# A nanobody against a Bacteroides DUF4248 protein

A tryptophan on one of the target's helices marked the site we are considering, a patch of helices and loops on a DUF4248 domain-containing protein from Bacteroides. The binder was a nanobody, numbered here sequentially along its chain.

Target: MENHCIEEPFVIRSYSKSELAHLYNPDMPIVPAMRKMRYWISRNPDLHKAMYQAAESPGDHRYTRRQVRLIVNTLGEP

Starting nanobody: EVQLVESGGGLVQPGGSLRLSCAASGGSIEFSGVGWFRQAPGKEREFVAAIQVLLGRTAYADSVKGRFTISADNSKNTAYLQMNSLKPEDTAVYYCAKRRLDGSYDWGQGTLVTVSS

Modelled complex:
Amino acid sequence: MENHCIEEPFVIRSYSKSELAHLYNPDMPIVPAMRKMRYWISRNPDLHKAMYQAAESPGDHRYTRRQVRLIVNTLGEP
Amino acid sequence: EVQLVESGGGLVQPGGSLRLSCAASGGSIEFSGVGWFRQAPGKEREFVAAIQVLLGRTAYADSVKGRFTISADNSKNTAYLQMNSLKPEDTAVYYCAKRRLDGSYDWGQGTLVTVSS
Repeated sequence: MENHCIEEPFVIRSYSKSELAHLYNPDMPIVPAMRKMRYWISRNPDLHKAMYQAAESPGDHRYTRRQVRLIVNTLGEP
Repeated sequence: EVQLVESGGGLVQPGGSLRLSCAASGGSIEFSGVGWFRQAPGKEREFVAAIQVLLGRTAYADSVKGRFTISADNSKNTAYLQMNSLKPEDTAVYYCAKRRLDGSYDWGQGTLVTVSS
């Protein structure tokens, strides 16, 4: 398993929640990976508050580009 | 707004060691990354090391890998930089930094490290 992606740098854009969770935890099954993402976000109250504004909700199946930017600023790139 | 206070700088001989501390207040270091940058006279501020405590991840500049170790003590809300095998090239003002949601940083005031015979 390679430690970096030579062909594809991480890009700030919208991702499905499962897709982004896999990028952060590639060796974990999808359901636990998504649970860990929710845990990481919930542990940072400022991030959690900023993530869910206006038409954005925890029930959405995708993160918007704005949300991905917030996550990366807080957690670092996958 | 998080306040960061660095300490532990000083004068040390080549090959020596120092441990820098970064005490944070007004926000927890557990939930977002905290790290160290340095700036030598006449040079741009450069990344040294960072830790993301919640994820258990660390990153180091190539120039310090194997010599410097970053760690954190959440109970003291403090990050540490253990600097071993110091070289004259490590002479700089070392700044602690914590990343904000908008991608900017909260900075400390800096602590001077001088490596000289």

All structures and outcomes came from computation, and none was measured experimentally. Each variant was built on the running best and replaced it only if predicted to bind better.

## S28T, Q52G and R57K

In the starting binder, Ser28 had no steady contact. Gln52 hydrogen-bonded to the backbone of target Thr74 and touched Leu75, while Arg57 bonded to the backbone of target Tyr24. Together, these edits impaired predicted binding. No reliable pose emerged, perhaps because two backbone bonds were disturbed at once.

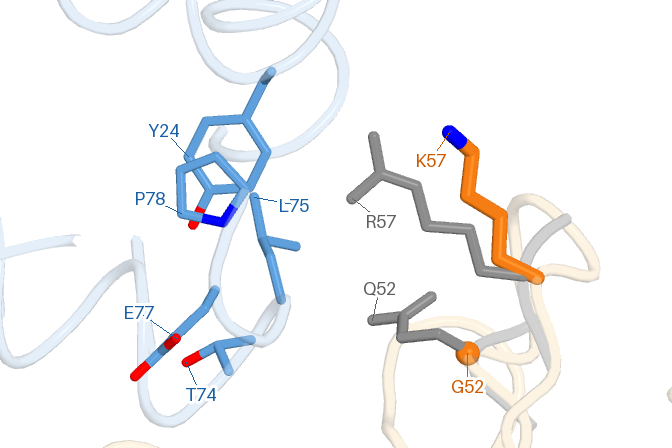
R57K and Q52G laid onto the earlier pose near target Tyr24, Thr74 and Leu75, with old side chains gray, new ones orange and target residues blue. Dashes in these pictures mark polar contacts in a single prediction; the text goes by what most predictions agree on, which may be fewer bonds.

## L101Q

Leu101, in the binder's CDR3, rested against target Asp46 and Leu47, and its backbone bonded to Asn73. With L101Q, the variant was a far weaker predicted binder than the running best. Its placement was uncertain, but a polar amide probably suited this partly greasy spot poorly.

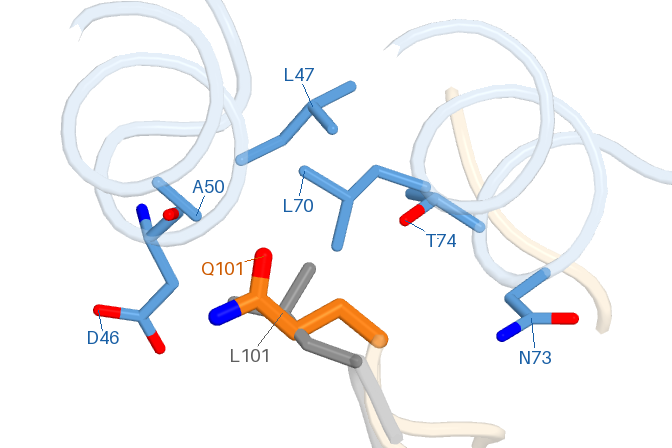
L101Q near target Asp46, Leu47 and Asn73.

## F31L and D102G

Binder Phe31 lay against target Arg43, Asn44 and Pro45, with a backbone bond to Asn44. Binder Asp102 only grazed target Asn73. The pair made modelled binding weaker and left no dependable pose. Losing the broad aromatic face may have mattered, though glycine could also have loosened CDR3.

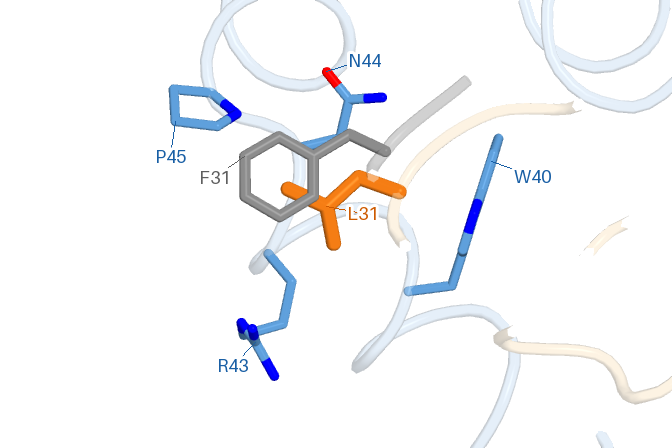
F31L near target Arg43, Asn44 and Pro45.

## R57Y

This edit removed the binder arginine that bonded to target Tyr24's backbone. Predicted affinity worsened. The pose was unresolved, so we can only infer that a rigid ring could not replace arginine's flexible reach toward the backbone.

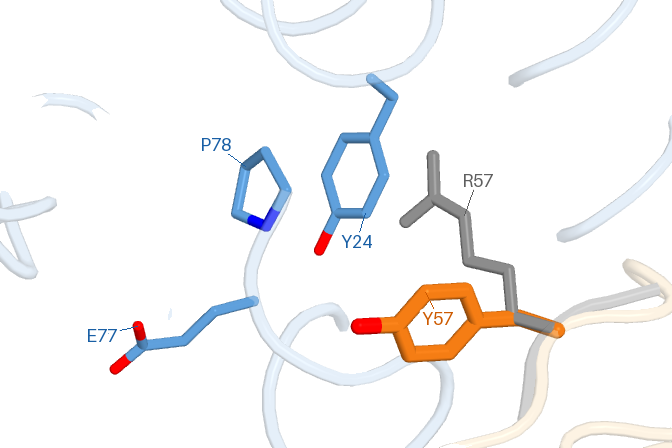
R57Y laid onto the earlier pose near target Tyr24, Glu77 and Pro78.

## L54Y

Leu54, in the binder's CDR2, touched target Trp40. Given L54Y, the variant was expected to surpass the running best, and it was carried forward.

Tyrosine reached target Lys36 and Tyr39 as well as Trp40, and that wider coverage plausibly helped in this setting. The pose also shifted. Binder Phe31 gained contact with Trp40, binder Gln52 traded Thr74's backbone for Glu77's, and binder Glu30 lost its salt bridge to target Arg43.

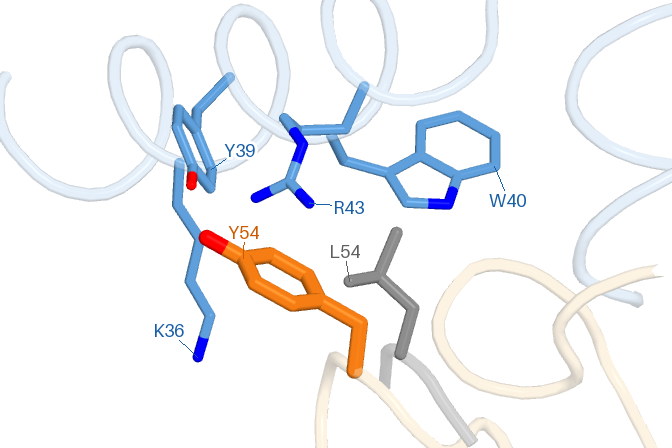
L54Y near target Lys36, Tyr39 and Trp40.

## Y54L, R57K and R99K

Binder Tyr54 covered target Lys36, Tyr39 and Trp40, binder Arg57 held Tyr24, and binder Arg99 ran along target Asn73 through Gly76. For these edits, the prediction was weakened binding. Leu54 kept only Trp40, Lys57 lost the backbone bond, and Lys99 kept only Asn73. All three contacts shrank, so no single edit could be blamed.

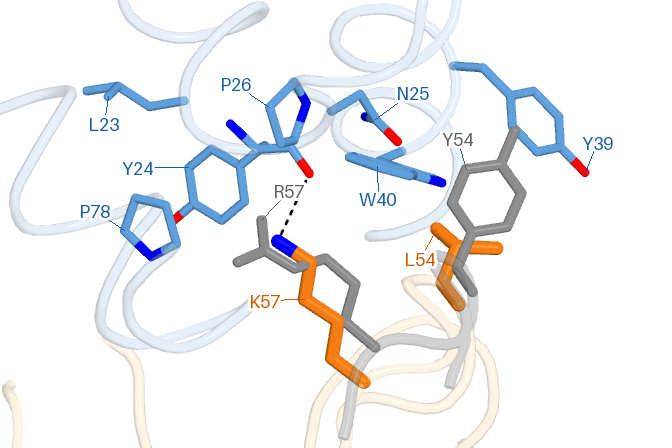
R57K and Y54L near target Tyr24, Tyr39 and Trp40.

## R99W and R100S

Binder Arg99 followed target Asn73 through Gly76, while binder Arg100 merely brushed Asn73 and Thr74. This pair impaired modelled binding. Trp99 touched only Thr74, and Ser100 remained peripheral. The rigid indole may have followed this stretch less well than arginine did.

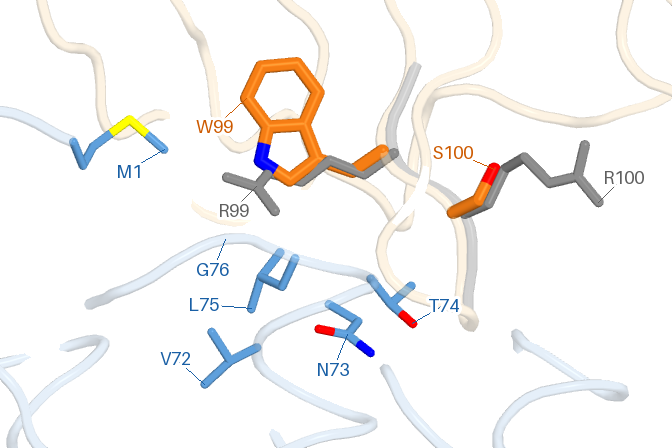
R99W and R100S near target Asn73 through Gly76.

## G33R and G103D

Binder Gly33 shared a backbone-to-backbone hydrogen bond with target Thr74, and binder Gly103 hardly reached Asn73. The variant was a stronger predicted binder and became the running best.

Arg33 kept that bond and added contact with target Gly76. Asp103 formed a salt bridge with target Arg69 and a hydrogen bond to Asn73. Elsewhere, binder Tyr54 left target Lys36 and bonded to Leu75's backbone. Both new side chains found partners, so either or both may have helped.

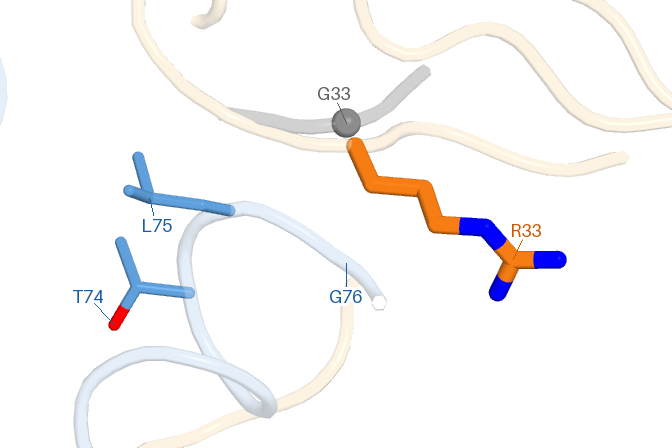
G33R near target Thr74, Leu75 and Gly76.

## L55K and L101S

Binder Leu55 touched target Trp40. Binder Leu101 sat against target Asp46, Leu47 and Leu70, its backbone bonded to Asn73. These edits made predicted binding much weaker.

Lys55 moved to target Pro78, while Ser101 stayed by Leu47 and Leu70 and added hydrogen bonds to Asp46. Those bonds apparently could not repay the loss of two nonpolar side chains.

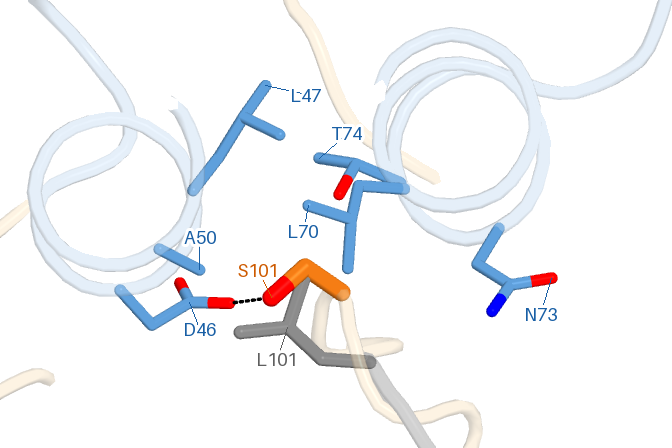
L101S near target Asp46, Leu47 and Leu70.

## Q52F, Y54L and L101D

Binder Gln52 bonded to the backbones of target Leu75 and Glu77. Binder Tyr54 touched Trp40 and bonded to Leu75, and binder Leu101 lay by target Asp46, Leu47 and Leu70. Predicted affinity worsened sharply, and no pose could be trusted. One plausible cost was placing a carboxylate beside Asp46 and two leucines.

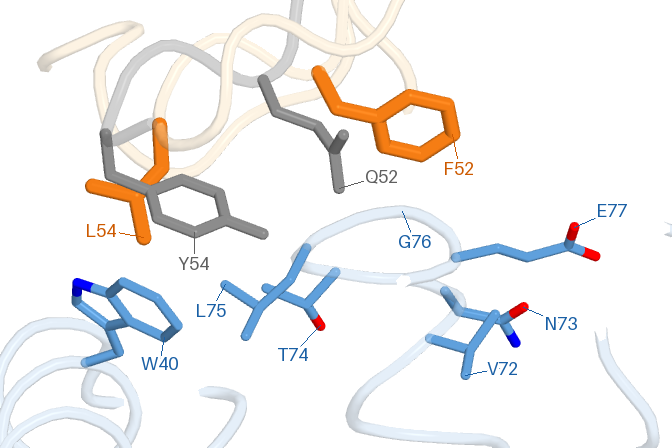
Q52F and Y54L near target Trp40 and Val72 through Glu77.

## S32T, L55I and R99P

The binder's Ser32, Leu55 and Arg99 touched target Thr74, Trp40 and Asn73, respectively. Given these edits, the variant was expected to fall far short of the running best. No convincing pose showed why, although proline could have distorted CDR3.

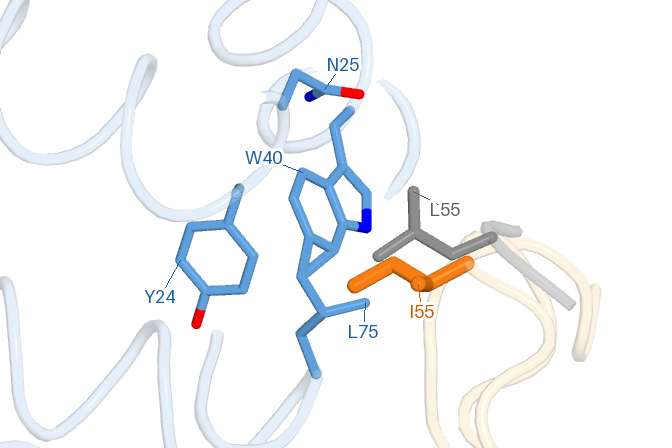
L55I near target Tyr24, Trp40 and Leu75.

## Y54L, L55I and D103H

Binder Tyr54 and Leu55 both touched target Trp40, while binder Asp103 engaged target Arg69 and Asn73. The computed verdict was greatly weakened binding, with no settled pose. Histidine gave up the negative charge facing Arg69, but the CDR2 edits may also have contributed.

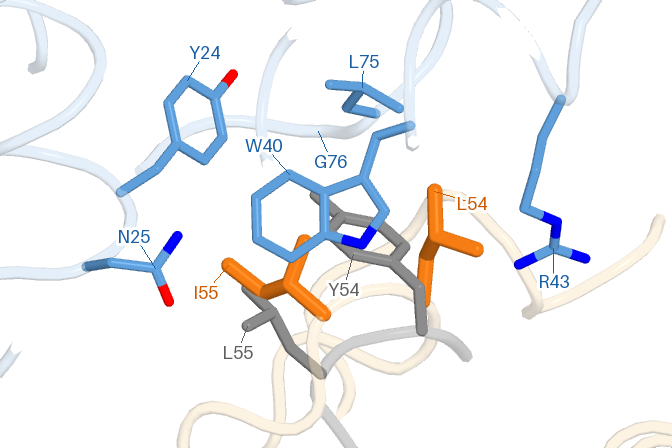
Y54L and L55I near target Tyr24, Trp40 and Leu75.

## F31D, R33L and L101F

Binder Phe31 lay against target Tyr39, Trp40 and Arg43, binder Arg33 met Thr74 and Gly76, and binder Leu101 sat by Leu47 and Leu70. The combination severely impaired predicted binding and gave no reliable pose. Aspartate removed an aromatic surface and Phe101 may have been too bulky, but their effects could not be separated.

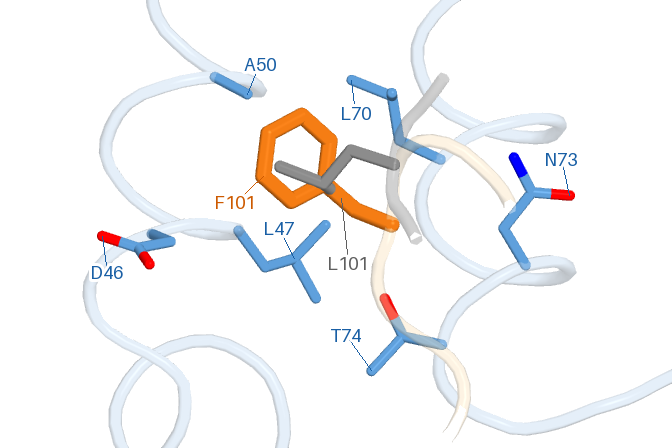
L101F near target Asp46, Leu47 and Leu70.

## Q52F and Y54L

Binder Gln52 bonded to the backbones of target Leu75 and Glu77, and binder Tyr54 to that of Leu75. This variant was a far weaker predicted binder than the running best.

Phe52 spread across target Asn73 through Gly76, and Leu54 touched Trp40 and Leu75. The backbone bonds from both positions vanished, as did binder Arg33's bond to target Thr74. The new packing seemingly did not compensate in this variant.

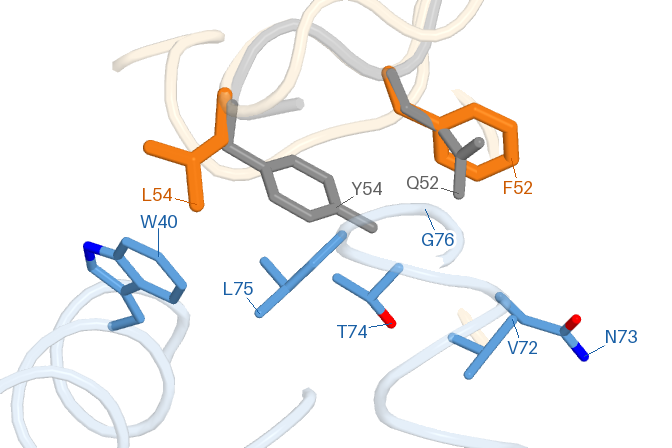
Q52F and Y54L near target Trp40 and Asn73 through Gly76, with the old binder laid onto the new pose.

## Q52F

Here only binder Gln52 changed, giving up its bonds to target Leu75 and Glu77. The edit made modelled binding much weaker, and the pose was indeterminate. Beside Tyr54, phenylalanine may have sacrificed those bonds without finding room to settle.

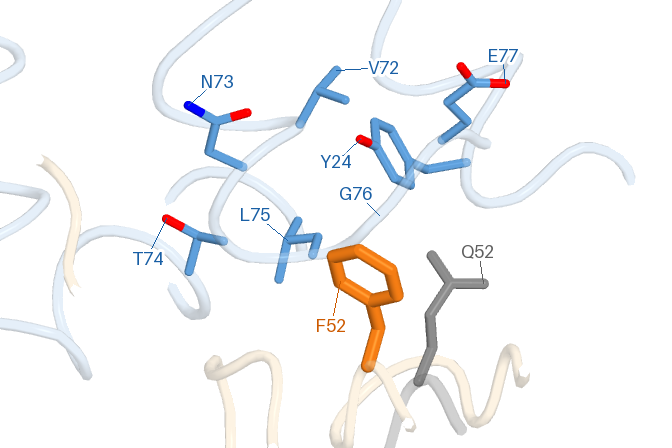
Q52F near target Leu75, Gly76 and Glu77.

## Q52F, Y54L and R100I

Binder Gln52 and Tyr54 held the target backbone around Leu75, while binder Arg100 scarcely met Asn73. Predicted affinity improved, and this variant became the running best.

The pose shifted. Phe52 covered target Asn73 through Gly76, Leu54 touched Trp40, and Ile100 met Asp46. Binder Arg99 gained a bond to Asn73's backbone, and binder Leu101 reached target Ala50.

Only R100I separated this variant from the much weaker Q52F and Y54L pair, so it made the difference in that background. Isoleucine may have seated CDR3 in a way that suited the altered CDR2, though it was never tried alone.

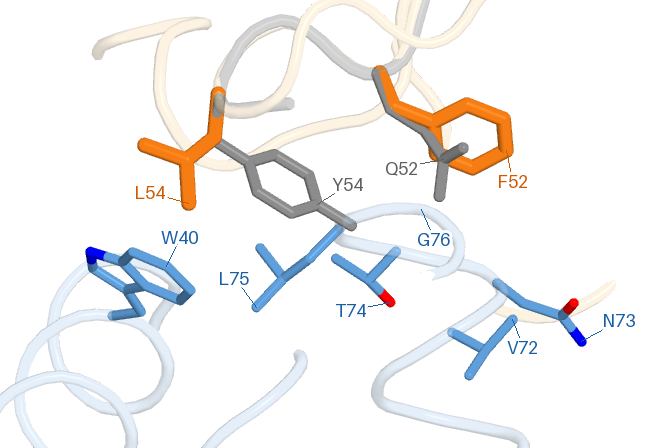
Q52F and Y54L near target Trp40 and Asn73 through Gly76, with the old binder laid onto the new pose.

## L54Y and L101Y

Binder Leu54 now touched target Trp40, and binder Leu101 touched Ala50. Given two tyrosines, the variant was expected to fall far below the running best. No credible pose emerged. Tyr101 may have crowded the helix, or Tyr54 may have fitted poorly beside Phe52.

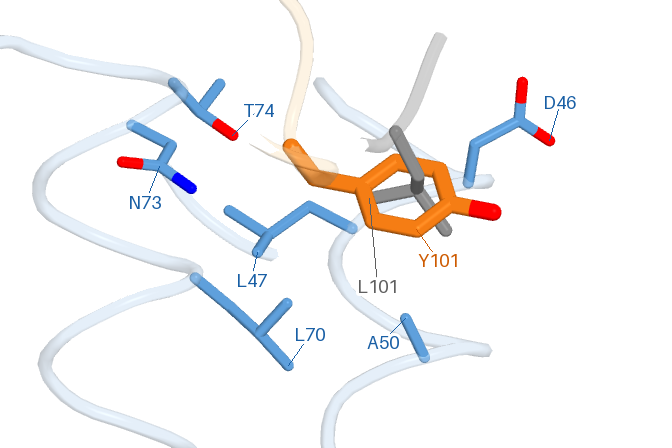
L101Y near target Asp46, Ala50 and Leu70.

## The final design and the target's preferences

The overall best carried G33R, Q52F, R100I and G103D, with position 54 back at leucine. Its modelled interface was confident, and its predicted binding was far better than at the start.

Final nanobody: EVQLVESGGGLVQPGGSLRLSCAASGGSIEFSRVGWFRQAPGKEREFVAAIFVLLGRTAYADSVKGRFTISADNSKNTAYLQMNSLKPEDTAVYYCAKRILDDSYDWGQGTLVTVSS

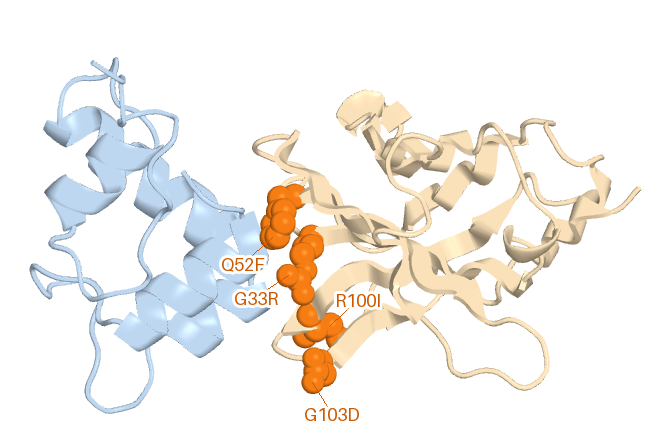
The final complex, with the target pale blue, the binder pale orange and side chains that differ from the start as orange spheres.

The predictions favored hydrophobic contact along the target's helices: binder Phe31 against Trp40 and Arg43, Leu54 against Trp40, Leu55 against Tyr24, and Ile100 and Leu101 against Asp46 and Ala50. They also favored arginines that reached target backbone, with Arg57 at Glu77 and Pro78, and Arg99 at Asn73. Binder Arg33 and Asp103 helped as a pair, although neither was a main contact in the final pose.

Position 52 depended on its neighbours. Glutamine suited the earlier poses, while phenylalanine across target Asn73 through Gly76 was favored only alongside Leu54 and Ile100.

The predictions argued against polar, charged or aromatic replacements for binder Leu101, and against giving up Phe31, Leu55, Arg57 or Arg99, though most of that evidence came from combined edits.